The starting design is a 64-residue minibinder, largely helical, and its target is a histidine phosphatase family protein from Pontibacter.

The target sequence is: MKLPFYIRFILVLSFGLIWSCNQAADTNVADKAKPTIVYVVRHAEKVTTDTTDQDPALTPAGEARAKALATYLKGKKVDAVYSTKYKRNSLTVKPLAEANKLTINTYEAHDFNALKQQILQNNAGKTVVVVGHSNTILPIVEALGAKKPFAEVADSKYDHIFKVTIKADGTATVEADTYGAATN

The binder starts as: QRKLSVQEIRDQLEETERLYKAAPPVDYIQKTAQNGIQQVRKFYPGHPEAEELKARLIKLLNKL

Computed backbone of the complex, before any changes:
């Protein structure tokens, strides 16, 4: 008794579906399963002696803090760094960027969702560093999907580092630490 | 540049402090604070309230 053509066609389709599912699962797991790590810091201590300066540089303490950031992240594979247009922000990551042979990416200070999209589009499954401002670093943590560890950043507090871990499923957590010389 | 009254400087400072907590554009807060400081230095040297407002504006600028 010959099998009808319809039954032969169904068996071929079932085999193709199993093959496609296995292939898709294997390729999706290989590179996209890694969490995305985002370190978030405020810019280091800036010069405040000239209130007319539109773009103040770092103090000697701020320069030491920039070097301490590079030391804190030594041995971690940092794949990208993000700064606002302000010199105090780019100078904070400059030692780290040089040590890792990275150019500094610029982002808009108040556009937290655009920053998240840049990171996820360009650096998914990688480790990046973001330098923000005293009023933006907690909003950045929140925009990345983590619960803010503090309600606010104190005016004189320059030593926070927030490690945001964004899992492949889009859930995120944060670990708060400090680096360099202690500040209040 | 128009001279601001002490009341106008106070009102700008209070609104800018509120906006700082809402995380508005950093350059707006910086420009507003710097303008307020300049207004006090130019038009109100030694004015008791204006000098207090200037100290608060410097504090806000230094947060950024």
């Amino acid at each position: 008794m010959k099998l009808p053509f319809y039954i032969r066609f169904i068996l071929v389709l079932s085999f193709g579906l199993i093959w496609s599912c296995n292939q898709a699962a294997d390729t999706n797991v290989a590179d996209k399963a890694k969490p995305t790590i985002v370190y978030v810091v405020r810019h280091a201590e800036k010069v405040t002696t000239d209130t007319t300066d539109q773009d103040p540089a770092l103090t000697p303490a701020g320069e030491a803090r920039a070097k301490a950031l590079a030391t804190y992240l030594k041995g971690k594979k940092v794949d990208a760094v993000y700064s606002t247009k302000y010199k105090r922000n780019s100078l904070t990551v400059k030692p780290l960027a040089e040590a890792n042979k990275l150019t500094i990416n610029t982002y808009e200070a108040h556009d937290f969702n655009a920053l998240k999209q840049q990171i996820l589009q360009n650096n998914a499954g990688k480790t990046v560093v973001v330098v923000g401002h005293s009023n933006t670093i907690l909003p950045i943590v929140e925009a990345l999907g983590a619960k803010k560890p503090f309600a606010e950043v104190a005016d004189s507090k320059y030593d926070h580092i927030f490690k945001v871990t964004i899992k492949a499923d889009g859930t995120a957590t944060v670990e708060a630490d400090t680096y360099g010389a202690a500040t209040n | 540049q128009r001279k601001l009254s002490v009341q106008e400087i106070r009102d700008q400072l209070e609104e800018t402090e509120r906006l700082y907590k809402a995380a508005p554009p950093v350059d707006y807060i910086q420009k507003t604070a710097q303008n307020g400081i300049q207004q006090v230095r130019k038009f109100y040297p030694g004015h008791p309230e204006a000098e207090e407002l200037k100290a608060r504006l410097i504090k806000l600028l230094n947060k950024l």

The structures and binding effects described here are all predicted by computer, and none has been measured.

The binder sits on a surface made mostly of loops. From its first helix, Y20 hydrogen-bonds to target S134 and leans against target N135. In the loop that follows, P25 rests on target H110. The second helix lays V26 against target Y86 and H133, and D27 forms a salt bridge with target K85. Further along that helix, Q30, Q34, I37 and R41 line the target's loop from T51 to Q54.

On the binder's third helix, K59 and K63 both pair with target D155, while N62 touches target T48. The backbone of binder residues L61, K63 and L64, at the end of the chain, makes hydrogen bonds to target R42, H43, K46, R88, H133 and S134.

We begin with the mutations P24T and L64Q, which together make the design more likely to bind, by the model. Position 24 lies in the loop after the first helix, and threonine only grazes target N135, as proline did. At the end of the chain, glutamine keeps leucine's backbone hydrogen bonds to target H43, R88 and H133. Elsewhere, binder Q30 gains a hydrogen bond to target R88. This comparison alone cannot say which mutation helps. Both go forward into the best design so far.

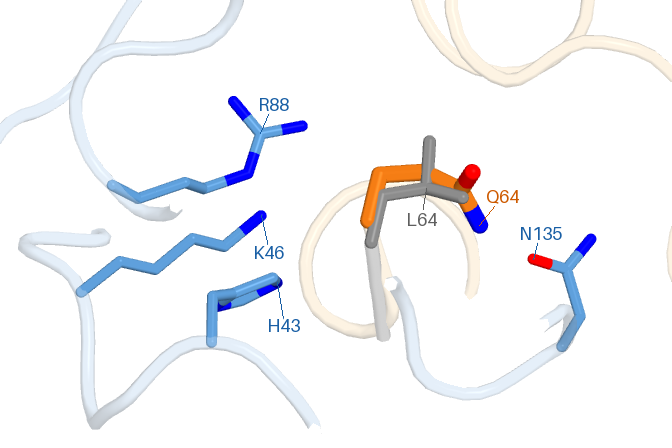
L64Q is shown with target H43, K46, R88 and N135, with the old side chain in gray, the new one in orange and target residues in blue. In every panel, a dashed line is a polar contact in that particular model; a bond that most other predictions lack is treated as absent in the text.

Next, Q64L puts the leucine back, and the model rates binding as more likely again. The backbone bonds at position 64 are unchanged. Binder Q30 gives up its bond to target R88, and binder K59 regains its salt bridge to target D155. Leucine is therefore preferred to glutamine here, although its own contacts do not show why. The design now differs from the start only by P24T, which isolates that mutation as helpful, perhaps because it relaxes the loop. This becomes the best design so far.

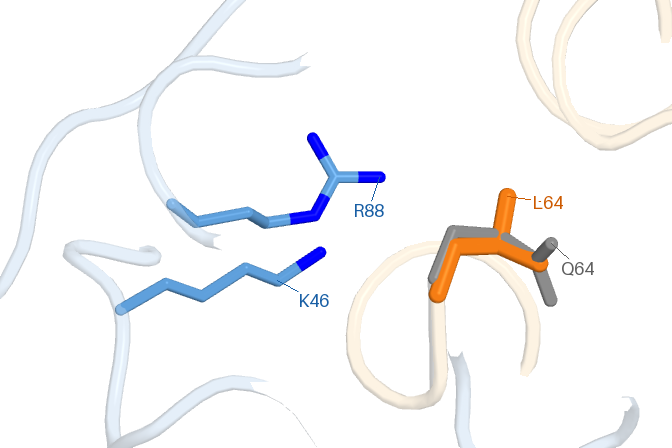
Q64L is shown beside target K46 and R88.

With Q30I and Q34L, both on the second helix, the design is less likely to bind in the model. Q30 donated a hydrogen bond to the backbone of target Q54, and Q34 bonded to the backbone of target T51 and D53 as well as to Q54. Their replacements can only offer nonpolar contact, isoleucine with target Y86 and leucine with target Q54. Binder K59 also loses its salt bridge. The likely lesson is that exposed loop backbone wants polar partners. We keep the glutamines.

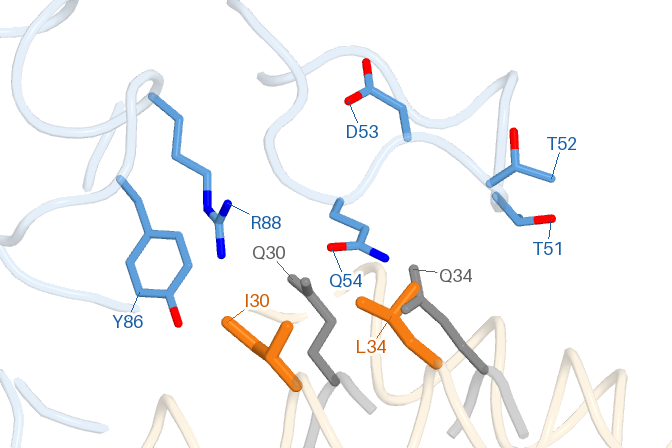
Q34L and Q30I are shown with target T51, T52, D53, Q54, Y86 and R88.

D27E and K63Y come next, and the predicted chance of binding falls. On the second helix, the longer glutamate still pairs with target K85 and keeps the backbone bond to target Y86, but it loses aspartate's other hydrogen bond to that tyrosine. On the third helix, Y63 retains the backbone bonds to target R42 and S134, but offers target D155 a neutral hydrogen bond in place of a salt bridge. K59 lets go too, leaving D155 without either lysine's charge. Either mutation could be responsible, and neither is kept.

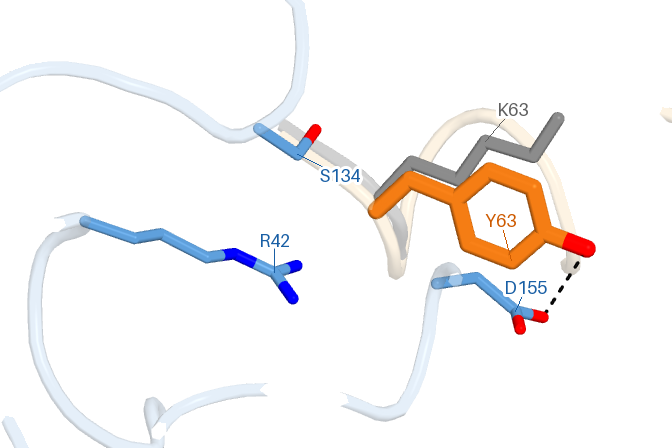
K63Y is shown with target R42, S134 and D155.

Y20E, on its own, leaves the design less likely to bind, by the model. The tyrosine on the first helix did two jobs, hydrogen-bonding to target S134 and covering target N135. Glutamate does neither, and only the backbone bond to N135 survives. The salt bridge from binder K59 disappears as well. A flexible, charged side chain seems a poor substitute for a ring with a polar tip, so tyrosine stays.

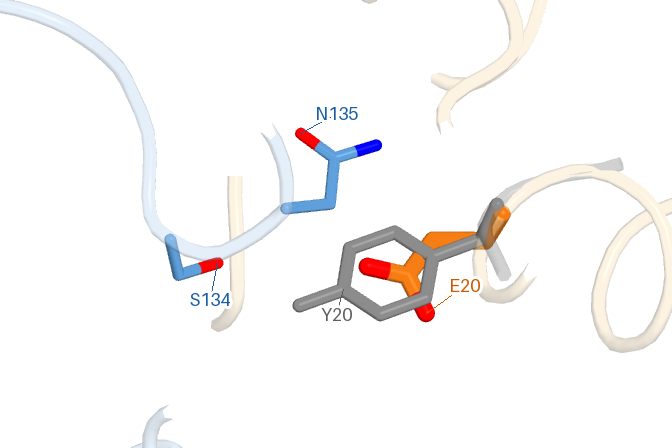
Y20E is shown beside target S134 and N135.

Now take Y20F with P25Y, a design the model also considers less likely to bind. Phenylalanine still lies against target N135, but it has no hydroxyl to offer target S134. In the loop, proline sat against target H110, whereas the much larger tyrosine hardly reaches it. Binder A23 picks up contact with target P139, and the K59 salt bridge is lost. Both substitutions at position 20 remove the bond to S134, which suggests that it matters, though P25Y may share the cost here. The best design so far is unchanged.

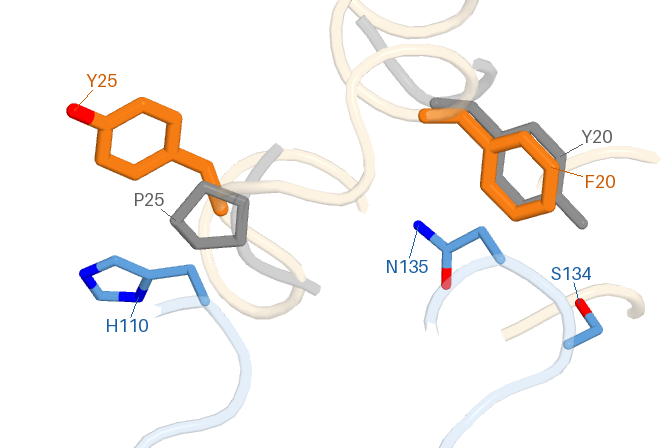
Y20F and P25Y are shown with target H110, S134 and N135.

The pair A23R and V26L lowers the modelled likelihood of binding. In the loop, alanine touched target F112. Arginine keeps that contact, reaches target P139 and adds a backbone bond to target H110, but it also brings a positive charge close to target K148. On the second helix, leucine adds target H110 to valine's partners, Y86 and H133. Meanwhile, binder P25 comes away from H110, D27 loses its backbone bond to target Y86, and K59 loses its salt bridge. Charge repulsion and a crowded loop are both plausible causes. The pair is set aside.

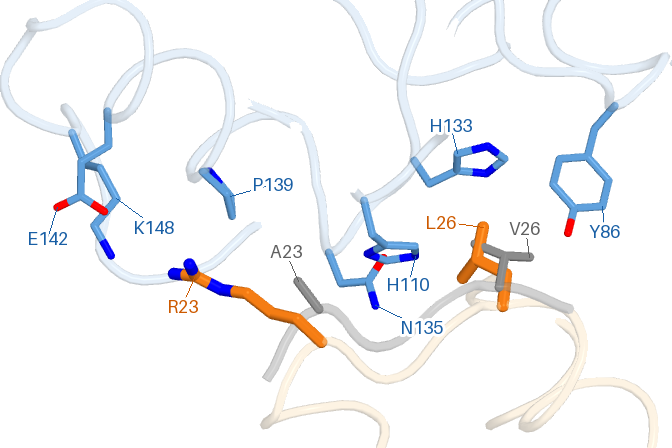
V26L and A23R are shown among target Y86, H110, H133, N135, P139, E142 and K148.

A single mutation on the third helix, N62R, makes the design far less likely to bind, according to the model. Arginine touches target T48 as asparagine did, and even adds a backbone bond to target K46. However, both neighbouring binder lysines, K59 and K63, lose their salt bridges to target D155. One reading is that the larger side chain shifts the end of the helix, so that a local gain costs more nearby. Asparagine is retained.

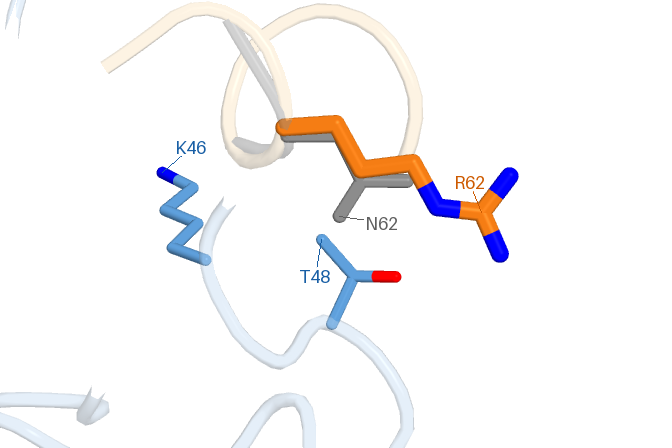
N62R is shown with target K46 and T48.

Then we have P25A with V26L, and by the model this design is far more likely to bind. The contacts explain little of that. Alanine only brushes target H110, where proline rested against it, and leucine meets the same target rings as valine, Y86 and H133. Perhaps removing the proline lets the loop adjust so that the larger leucine sits well. V26L also appeared in the less favorable design with A23R, so we cannot credit it alone. Both mutations join P24T in the best design so far.

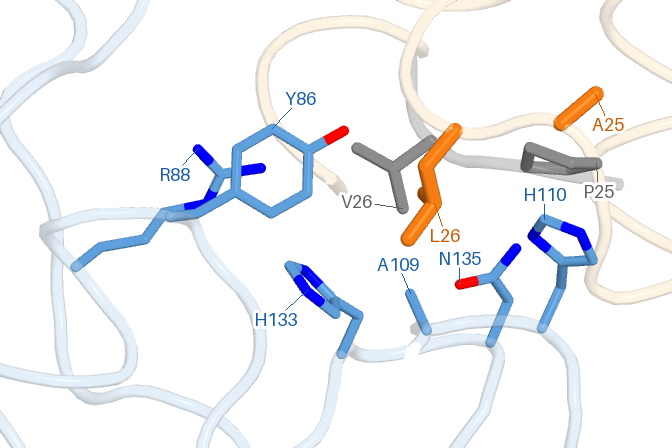
V26L and P25A are shown with target Y86, R88, A109, H110, H133 and N135.

When D27W and L64Y are introduced, predicted binding becomes far less likely. D27 had a salt bridge to target K85 and a hydrogen bond to target Y86, and the backbone of L64 bonded to target H43 and R88. With the two aromatics, the model cannot place the binder reliably, so there are no new contacts to interpret. Tryptophan certainly removes a negative charge, and either ring might be too bulky for its site. Neither goes forward.

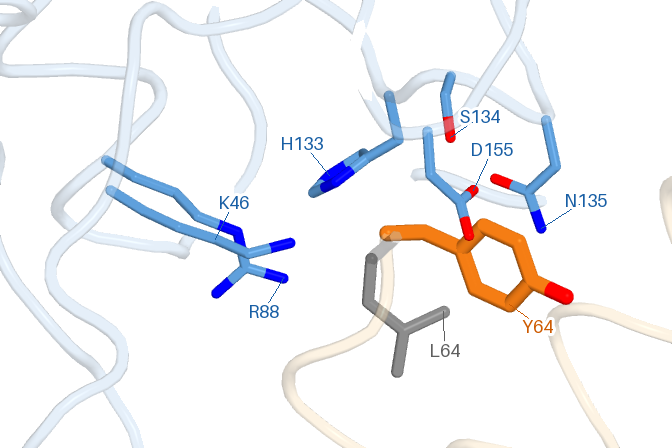
L64Y is shown with target K46, R88, H133, S134, N135 and D155.

For A25T and N62L, the model gives a much lower likelihood of binding. Threonine in the loop is as marginal a partner for target H110 as alanine was, while binder L26 gains contact with target A109. Leucine at 62 echoes the earlier arginine: it touches target T48, adds a backbone bond to target K46, and comes with the loss of the K59 salt bridge. That repetition suggests asparagine suits this helix end in a way that neither replacement does, although A25T may contribute. Both are dropped.

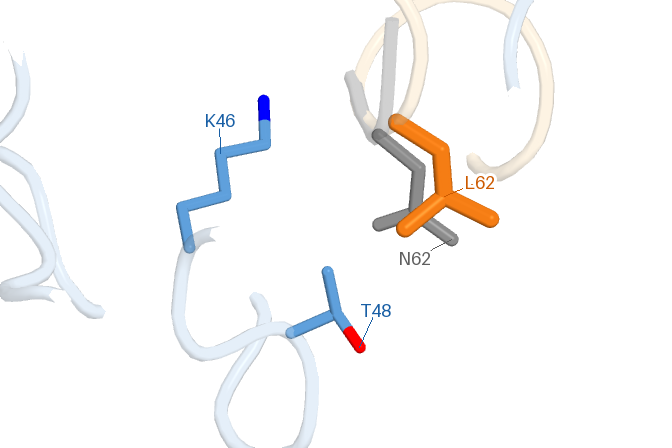
N62L is shown beside target K46 and T48.

T24N together with L64S yields a design that is less likely to bind, by the model. Asparagine, like threonine, just skims target H110 and N135. With serine at the chain's end, the backbone still bonds to target H43 but exchanges target R88 for K46. Since glutamine also fared worse than leucine, a nonpolar side chain of moderate size may help seat this backbone, though the effect of T24N cannot be separated out. T24 and L64 remain.

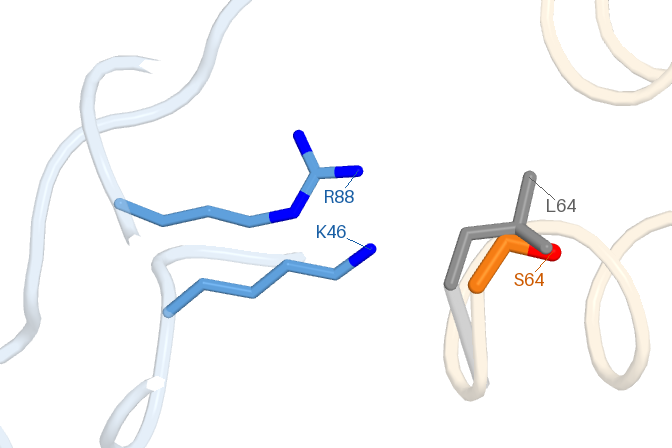
L64S is shown with target K46 and R88.

The model judges binding less likely after L26I and H47N. Isoleucine keeps leucine's contacts with target Y86 and H133 and also touches target H110, which now hydrogen-bonds to the binder backbone at positions 25 and 26. Position 47 is in a binder loop with no consistent target contact before or after. These contacts do not account for the decline. Isoleucine's branching near the backbone might fit less well, or H47N might affect the binder's own fold. We carry neither forward.

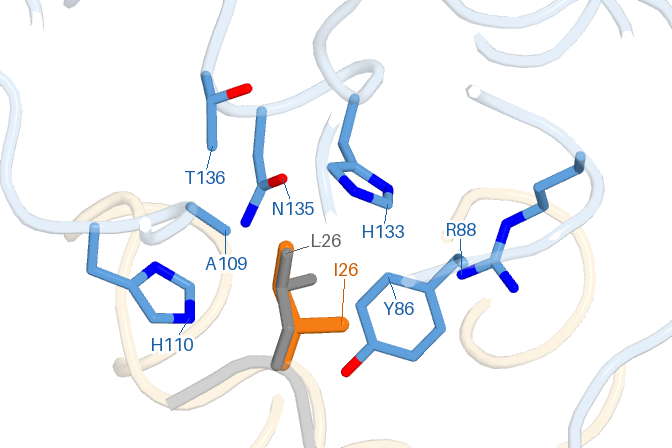
L26I is shown among target Y86, R88, A109, H110, H133, N135 and T136.

Combining I37F and K59R makes the design far less likely to bind in the model. On the second helix, phenylalanine touches target T51 as isoleucine did. On the third, arginine preserves lysine's salt bridge to target D155 and lies against that residue too. The losses are around target T51, which gains contact with binder Q34 but parts from binder L61 and loses its hydrogen bond with binder R41. The ring may be displacing its neighbours, although K59R is not tested separately. The best design so far stands.

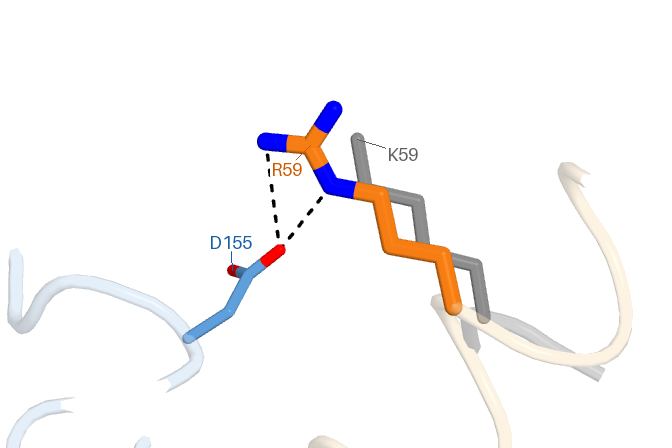
K59R is shown beside target D155.

With Q34R and I37Q on the second helix, the modelled likelihood of binding drops sharply. Arginine lies along target T52 and Q54 without making glutamine's hydrogen bonds to the backbone of target T51 and D53. Q37 replaces isoleucine's nonpolar contact with a hydrogen bond to target T51, and binder L61 again loses touch with that threonine. Both replacements tried at 37 coincide with this loss, suggesting that isoleucine helps hold the cluster together. Likewise, both tried at 34 forfeit the bonds to the target's backbone. These mutations are not kept.

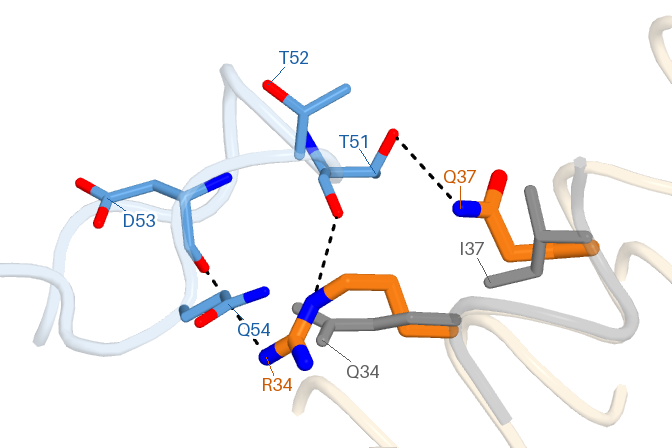
Q34R and I37Q are shown with target T51, T52, D53 and Q54.

The best design overall carries P24T, P25A and V26L. By the model, it is far more likely to bind than the starting design, and its interface is predicted with confidence.

Its sequence is: QRKLSVQEIRDQLEETERLYKAATALDYIQKTAQNGIQQVRKFYPGHPEAEELKARLIKLLNKL

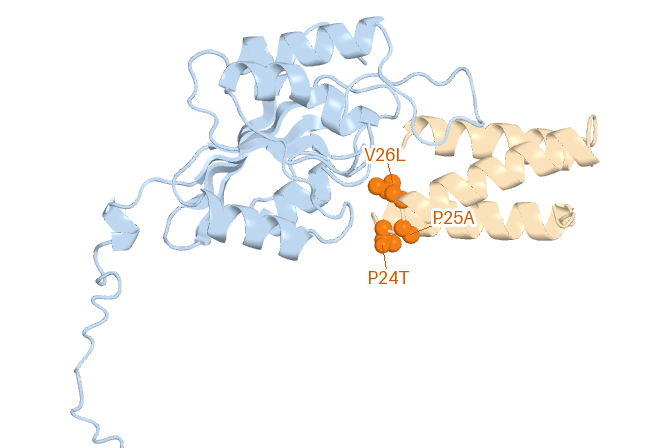
The final complex is shown with the target in pale blue, the binder in pale orange and the side chains that differ from the start as orange spheres.

So what does this target want from a binder? The predictions favor threonine and alanine in place of the prolines at binder positions 24 and 25, followed by a leucine against target Y86 and H133. They favor tyrosine at 20, with its ring on target N135 and its hydroxyl at target S134, and aspartate at 27 for target K85 and Y86. Along the target's T51 to Q54 loop, they favor glutamines at 30 and 34 to satisfy the backbone, with binder I37, R41 and L61 gathered around T51. At the binder's far end, they favor lysines at 59 and 63 facing target D155, asparagine at 62, and a terminal leucine whose backbone reaches target H43 and R88.

The clearest things to avoid in these predictions, each tested alone, are glutamate at 20, arginine at 62 and glutamine at 64. Paired mutations argue more tentatively against nonpolar residues at 30 and 34, large rings at 27, 37 and 64, and a positive charge at 23 near target K148. Throughout, the model tends to favor keeping the existing network intact over adding a contact that disturbs it.